Client: My target is the alpha subunit of indolepyruvate ferredoxin oxidoreductase from Ahrensia kielensis, possibly just one domain: MALVIISPCLDIKDGICTTSCPVDCIYEGERMFYIHPTECIECGMCETICPVDAIRYDDEVPQGEEEFAALNDTVFRGVDGSLNEPGGWKKGQKPLSDPQKLKSLTEK

My starting binder is an antibody Fv: VH: EVQLQQSGPELVKPGASVKMSCKASGYTFTKSIMHWVKQKPGQGLEWIGYIFPYNGETKYNEKFKGKATLTSDKSSSTAYMELSSLTSEDSAVYYCARLGRFGYWGQGTLVTVSA VL: DIVMTQSPATLSVTPGDRVSLSCRASQSVNSKLHWYRQKSHESPRLLIKYANMLQSGIPSRFSGSGSGSDFTLSINSVEPEDVGVYYCQNGYNNSFTFGSGTKLEIK

Structure prediction before any mutation:
């Protein structure tokens, strides 16, 4: 159980959610932020303060957002499928590379 | 089973203060925001504020700043609310609750302010 | 603060009636609108979250709709057990306010 960032964050990247996270489990990507699936403690502070309603509990994701929600796991997976645990986000570190799936979800 | 057990009713005089408690069980107290809500007899619900026990962060409804003070004790899994400078307008049932997520509410603490 | 306006204040109905309860926010709350019912002498109970997500154990005759600033709670066939006061509550942008409530009663 964790919180997940979904499509309203895409190309907005407000970032106020990172200031609320007590364990620094929200990571900057190229086009959106991502919440680490096992570092998250499920407190909900980020969902409470997000100005674009881009954060949900992973069991309360709106219909049609399921594949966006899954990117919060995919972005932390290596080619071998292992889950990377970076140990907390620091402002200014290099953005994570967005998953390739994000491009296919956003094609027009 | 999640439970929010609130302290018993209080009969207090105008100008005094009162501190009530909300003991949580059945979940990890520090991982969830605790809200407080006021309900005057026969009236609606009014949000007072919240506390996040993990780090002690609070937020208050502007109307209750200076009136209500929210604290918590991690070791006892208990949230507290203190109301100061009581008047008859403070006579109400006060609830602790996990709003929006899970929807758990305490049974309420009745505060009666009487001269 | 976001003001939540509920109408009507009181709704008197006959069992079996279809009813709709209105909640209007003073500004957009996106989908962060939740509905509670409070029966006499009880704590409120969560019915619907995020405007339309029916909670476990709540009868399917209840439904919610709307987004932005206008929301509706519907009961498609009122039962006597549905009497109580219904509150909407916004959770948008670290803000929490309740509507004034709609009292549902049986004639």
């Amino acid at each position: 159980m964790a919180l997940v960032i979904i499509s309203p964050c895409l190309d907005i990247k407000d970032g106020i959610c990172t200031t609320s996270c007590p364990v620094d489990c929200i990571y900057e990507g190229e086009r959106m932020f991502y919440i680490h699936p096992t570092e998250c403690i499920e407190c909900g502070m980020c969902e409470t303060i997000c100005p674009v309603d881009a954060i949900r509990y992973d069991d309360e994701v709106p219909q049609g957002e399921e594949e966006f929600a899954a990117l919060n796991d995919t972005v932390f997976r290596g080619v071998d499928g292992s889950l990377n645990e970076p140990g907390g986000w620091k402002k200014g570190q290099k953005p994570l590379s967005d998953p390739q799936k994000l491009k296919s979800l956003t094609e027009k | 089973e999640v439970q929010l057990q609130q302290s018993g009713p209080e009969l207090v005089k105008p100008g005094a203060s009162v501190k009530m408690s909300c003991k949580a069980s059945g979940y990890t107290f520090t991982k969830s925001i605790m809200h407080w809500v006021k309900q005057k007899p026969g009236q609606g619900l009014e949000w007072i504020g919240y506390i996040f026990p993990y780090n002690g962060e609070t937020k208050y409804n502007e109307k209750f700043k200076g009136k209500a003070t929210l604290t918590s004790d991690k070791s006892s899994s208990t949230a507290y609310m203190e109301l100061s400078s009581l008047t008859s307008e403070d006579s109400a049932v006060y609830y602790c609750a996990r709003l929006g997520r899970f929807g758990y509410w305490g049974q309420g603490t009745l505060v009666t302010v009487s001269a | 603060d976001i003001v939540m306006t509920q109408s009507p204040a009181t709704l008197s109905v006959t069992p079996g009636d279809r009813v709709s309860l209105s909640c209007r926010a003073s500004q957009s709350v996106n989908s962060k609108l939740h509905w509670y019912r409070q029966k006499s002498h009880e704590s409120p109970r969560l019915l619907i979250k995020y405007a339309n997500m029916l909670q476990s154990g709540i009868p399917s005759r209840f439904s919610g709709s709307g987004s932005g600033s206008d929301f509706t709670l519907s009961i498609n066939s009122v039962e006597p057990e549905d009497v109580g006061v219904y509150y909407c509550q916004n959770g948008y942008n670290n803000s929490f306010t309740f509507g004034s409530g709609t009292k549902l009663e049986i004639k």

Where does it sit?

Consultant: On a site combining nonpolar P22, I41 and M45 with acidic E47, D53, D59 and E60. Binder residues carry HC or LC, for heavy or light chain; unmarked residues are the target's. Numbering is sequential along each chain. Every structure and binding effect here is computed, not measured.

Client: The first round pairs HC R101Y with LC G91R. The arginine lies against Y57 and forms a salt bridge with D59; the glycine grazes T48. Does the binder stick better?

Consultant: No, predicted binding is far worse. No reliable pose emerges, so contacts cannot say which replacement is responsible.

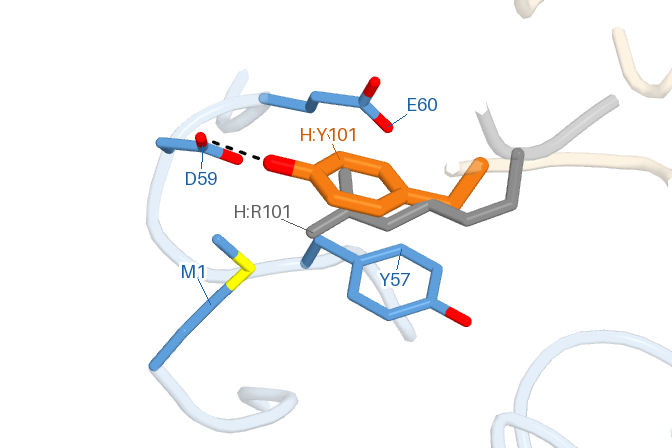
HC R101Y is shown near Y57, D59 and E60, with the old side chain gray, the new orange and target residues blue. Throughout, dashed lines are the polar contacts of just the one model drawn; the description keeps to bonds found in a majority of the models.

Client: What affinity change is expected from HC R101L, at that same arginine, with LC Y50F? The tyrosine hydrogen-bonds to E47 and touches R56.

Consultant: A large predicted decrease, again without a dependable pose. Losing a salt bridge and a hydrogen bond together may be too costly.

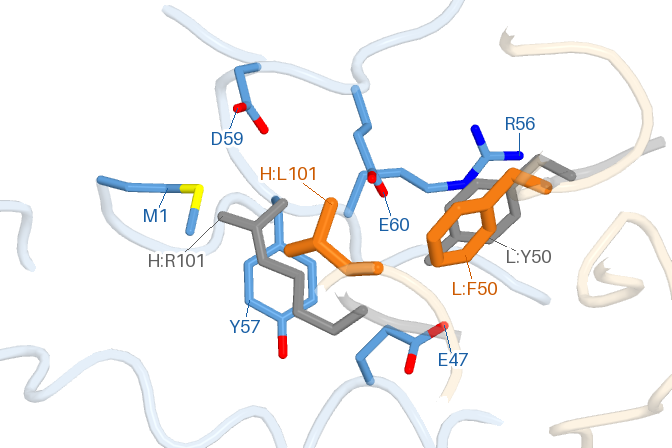
HC R101L and LC Y50F appear with E47, R56, Y57 and D59.

Client: Up, down or flat for HC R101D with LC Y92V? These replace the D59 partner and a tyrosine bonded to the P51 backbone.

Consultant: Down, by prediction. The valine has no stable contact, and the aspartate sits near E60, probably repelling it. Charge alone cannot explain why the earlier pairs fare worse still.

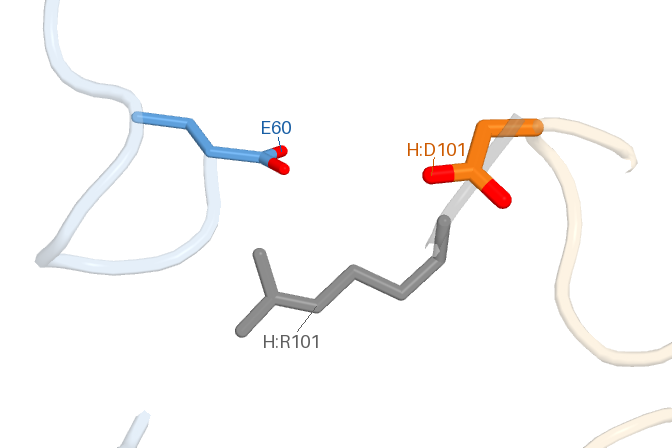
HC R101D appears near E60, with the old binder overlaid on the new pose.

Client: HC Y50 touches M45, and HC F52 covers P22, C43 and M45. True or false: HC Y50A with HC F52M strengthens binding.

Consultant: False; modelled binding is essentially unchanged. Alanine loses M45, while methionine keeps all three contacts, suggesting a flexible nonpolar chain can stand in for the ring. New salt bridges elsewhere may also compensate.

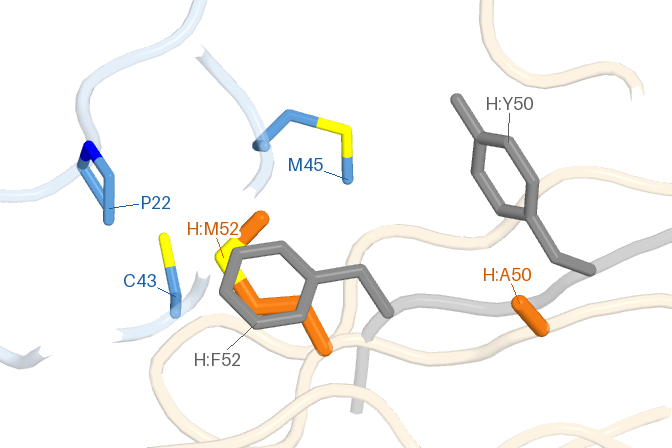
HC F52M and HC Y50A appear with P22, C43 and M45.

Client: Do HC K31N and HC I33P improve the grip? The lysine only brushes I41, E42 and C43; the isoleucine rests on M45.

Consultant: Yes, predicted binding improves, making this the best design so far. Asparagine settles against I41 and proline keeps M45. LC K32 gains a salt bridge to D53, and LC N94 a hydrogen bond to T48. Proline may stiffen the first heavy-chain loop, but neither replacement can be credited alone.

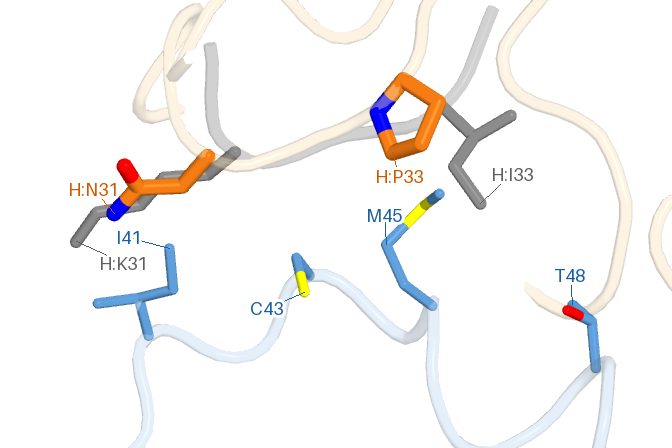
HC K31N and HC I33P appear with I41, C43, M45 and T48.

Client: Building on that, what is expected from HC G100Q with LC G91Y? The first glycine has no lasting contact; the second skims T48.

Consultant: An increase in predicted affinity, so both carry forward. The tyrosine lies against E47 and T48, taking over the E47 hydrogen bond from LC Y50. Glutamine lightly touches C43, M45, T48 and Y57. Together they probably fill space the glycines leave empty.

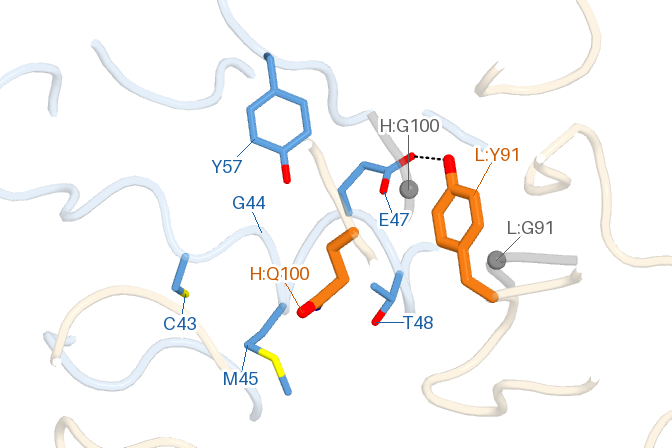
LC G91Y and HC G100Q appear with M45, E47, T48 and Y57.

Client: LC Y91F alters that E47 partner, and LC Y92V a residue now grazing T48, C50 and P51. Up, down or flat?

Consultant: Flat, as modelled, so neither is kept. Phenylalanine holds T48 but loses E47, and valine brushes T48. The hydroxyl seems dispensable here.

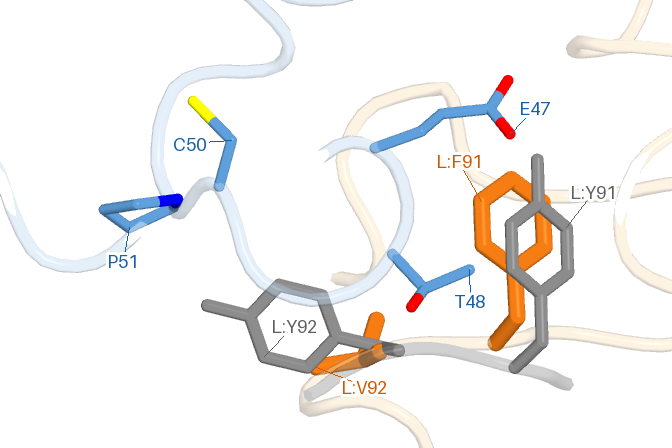
LC Y91F and LC Y92V appear with E47, T48, C50 and P51.

Client: LC M53 leans on E60, and LC N93 bonds backbone to backbone with T48. True or false: LC M53K with LC N93I strengthens binding.

Consultant: False; predicted binding weakens. Isoleucine preserves the backbone bond, but lysine loses E60, and LC N30 loses its bond to D53. Those losses may explain it; a positive charge near an acid guarantees no salt bridge.

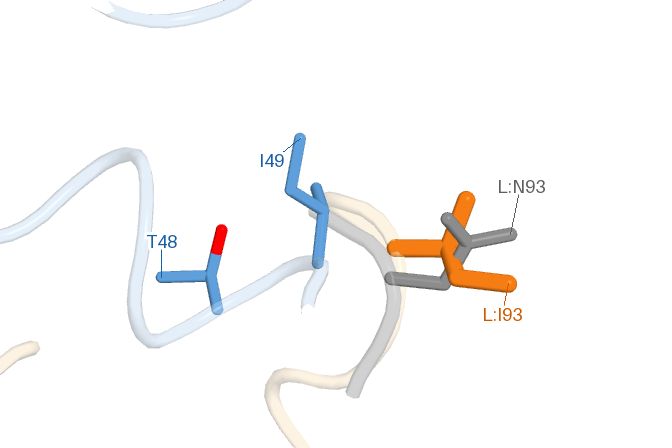
LC N93I appears with T48 and I49.

Client: What should I expect from HC Q100I with LC K32R? The glutamine has only those light contacts. The lysine bonds to the E47 and C50 backbones, touches T48 and pairs with D53.

Consultant: No computed change to speak of. Isoleucine meets G44, T48 and Y57, while arginine keeps the backbone bonds and bridges both E47 and D53. Bonds lost at HC R101 and LC N30 may offset these gains.

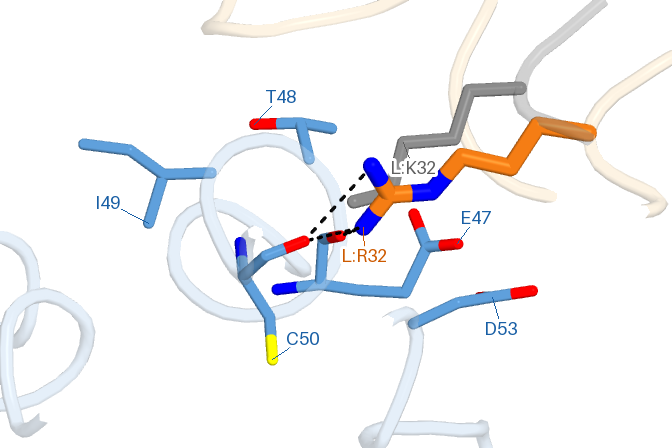
LC K32R appears with E47, T48, C50 and D53.

Client: Does HC F52S with LC Y50F bind better? The phenylalanine covers P22, C43 and M45; the tyrosine rests on R56.

Consultant: No, it is predicted to bind worse. LC F50 still meets R56, whereas serine loses the whole patch. That lost nonpolar cover is the likelier cause.

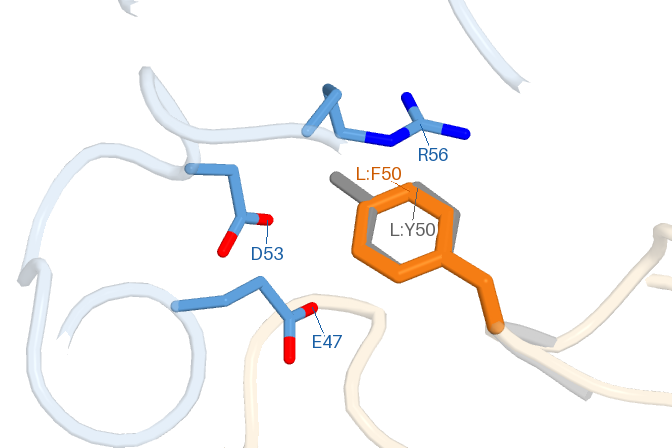
LC Y50F appears with E47, D53 and R56.

Client: Up, down or flat for LC K32F with LC K49Y? The first lysine engages D53 and the E47 and C50 backbones; the second, in the framework, pairs with E60.

Consultant: Down, in the prediction. Phenylalanine touches E47, T48 and D53, and tyrosine hydrogen-bonds to E60, but both salt bridges vanish. Rings seem poor substitutes for charge against these acids.

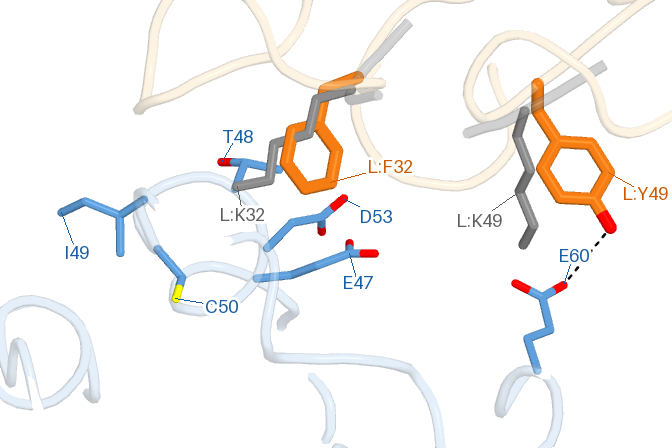
LC K32F and LC K49Y appear with E47, T48, D53 and E60.

Client: LC Y50 contacts R56, while LC N94 skims M45, T48 and I49. True or false: LC Y50E with LC N94S strengthens binding.

Consultant: False; computed binding is weaker. Serine still grazes T48 and I49. Glutamate lands near E47, D53 and E60, where repulsion probably outweighs any attraction to R56.

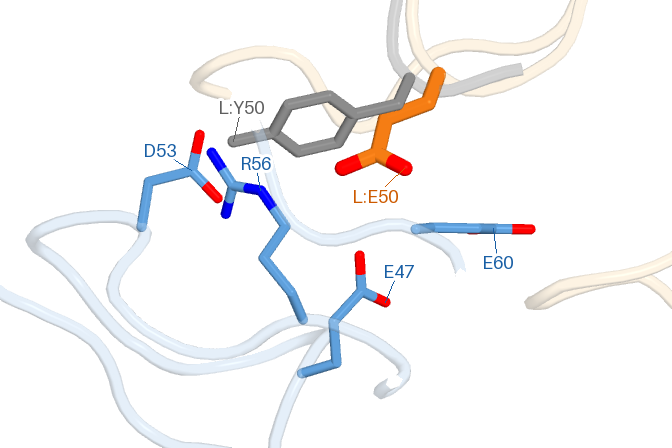
LC Y50E appears with E47, D53, R56 and E60.

Client: Do HC L99N and HC G103D help it stick? Neither original residue consistently touches the target.

Consultant: Yes, predicted binding improves, and this becomes the best design so far. Neither new residue makes steady contact either. However, HC Q100 and LC K32 gain hydrogen bonds to T48, and HC R101 leaves E42 and D59 and lies against E60. The pair may reshape the third heavy-chain loop, though contacts leave the cause open.

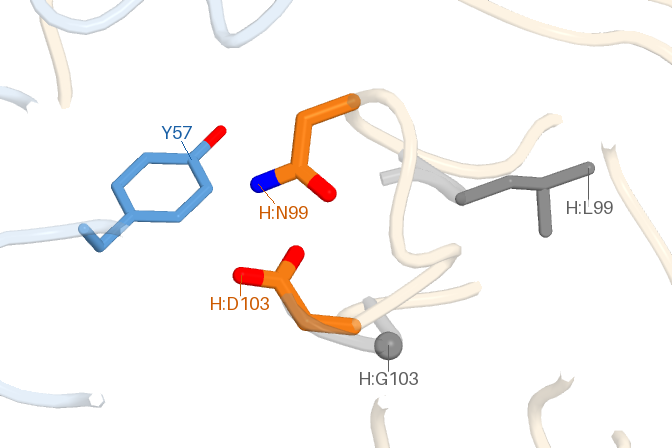
HC L99N and HC G103D appear with Y57, with the old binder overlaid on the new pose.

Client: What change is expected from HC Y50D with LC Y91K? The first tyrosine touches M45; the second bonds to E47 and contacts T48.

Consultant: A decrease in modelled affinity. Aspartate loses M45, and lysine merely grazes T48 without pairing with E47. Since alanine at HC position 50 seems tolerated earlier, the added charges or the missing light-chain ring are likelier causes.

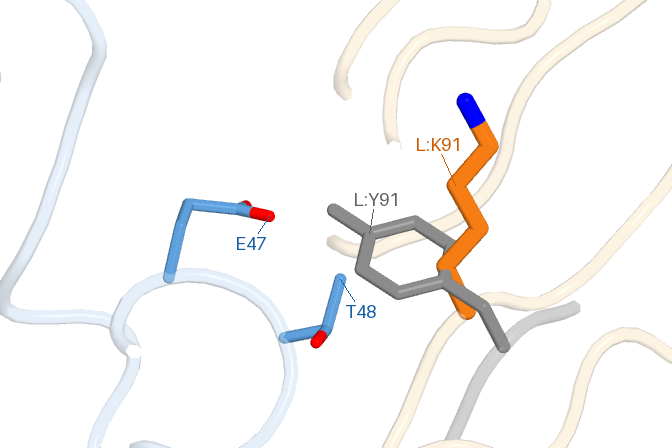
LC Y91K appears with E47 and T48.

Client: LC N30 bonds to the P51 backbone, and LC S31 uses its own backbone to bond D53. Up, down or flat for LC N30R with LC S31G?

Consultant: Flat, by prediction. Both bonds persist, and arginine adds a salt bridge to D53. That may add little because LC K32 already pairs there.

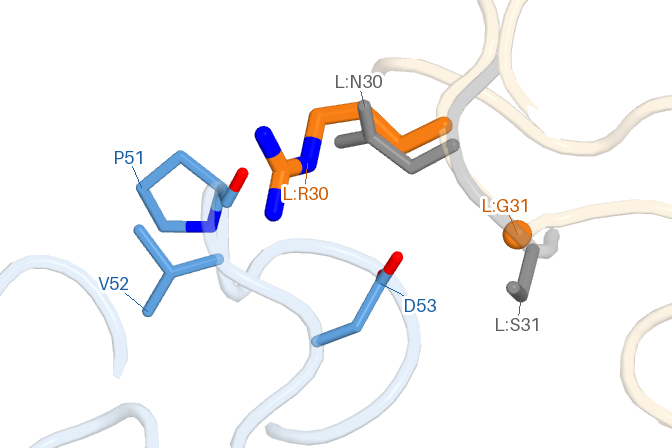
LC N30R and LC S31G appear with P51, V52 and D53.

Client: HC F52 still covers P22, C43 and M45; LC S95 has no stable contact. True or false: HC F52L with LC S95T strengthens binding.

Consultant: False; expected binding hardly moves. Leucine keeps only P22, and threonine stays off the target. HC P33 now meets C43 and HC Q100 meets G44, perhaps compensating.

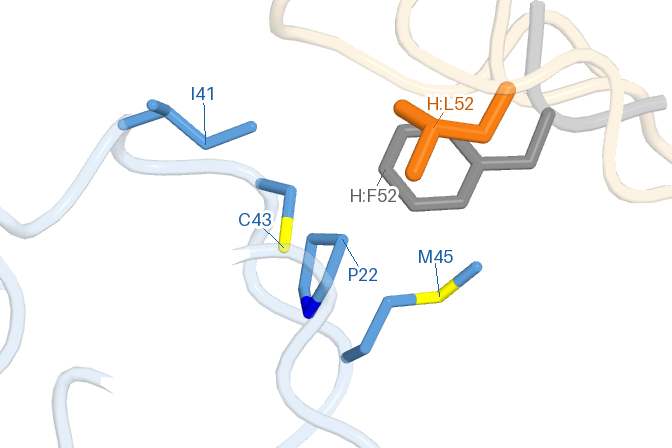
HC F52L appears with P22, I41, C43 and M45.

Client: Does HC R101K with LC N30Y bind better? The arginine touches Y57 and pairs with E60; the asparagine bonds to the P51 backbone.

Consultant: No, predicted binding stays roughly level. Lysine reproduces arginine's contacts, suggesting either long, positive side chain serves. Tyrosine trades the P51 bond for contact with V52 and D53.

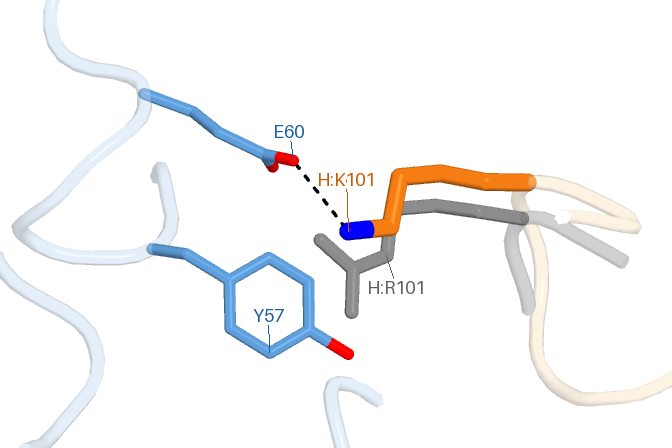
HC R101K appears with Y57 and E60.

Client: Which design is best overall?

Consultant: The one from round thirteen, predicted to bind far better than the start. It carries HC K31N, HC I33P, HC L99N, HC G100Q, HC G103D and LC G91Y: VH: EVQLQQSGPELVKPGASVKMSCKASGYTFTNSPMHWVKQKPGQGLEWIGYIFPYNGETKYNEKFKGKATLTSDKSSSTAYMELSSLTSEDSAVYYCARNQRFDYWGQGTLVTVSA VL: DIVMTQSPATLSVTPGDRVSLSCRASQSVNSKLHWYRQKSHESPRLLIKYANMLQSGIPSRFSGSGSGSDFTLSINSVEPEDVGVYYCQNYYNNSFTFGSGTKLEIK

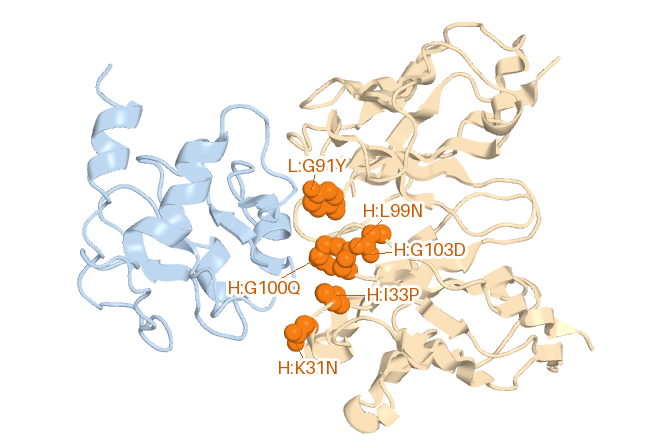
The final complex shows the target in pale blue, the binder in pale orange and side chains changed from the start as orange spheres.

Client: So what does this target want from a binder?

Consultant: The predictions favor positive side chains facing its acids: lysine or arginine at LC 32 for E47 and D53, and at HC 101 for E60, supported by LC K49. They favor a sizeable nonpolar residue at HC 52 over P22, C43 and M45, an aromatic ring at LC 91 against T48, and retaining LC M53 beside E60.

They also favor HC N31 with HC P33, HC Q100 with LC Y91, and HC N99 with HC D103 away from direct contact. Because replacements come in pairs, individual roles remain inferences.

The predictions argue against acids at HC 101 or LC 50, uncharged replacements for the salt-bridging residues, serine at HC 52, and adding positive charge at LC 53 or LC 91 merely because an acid is nearby.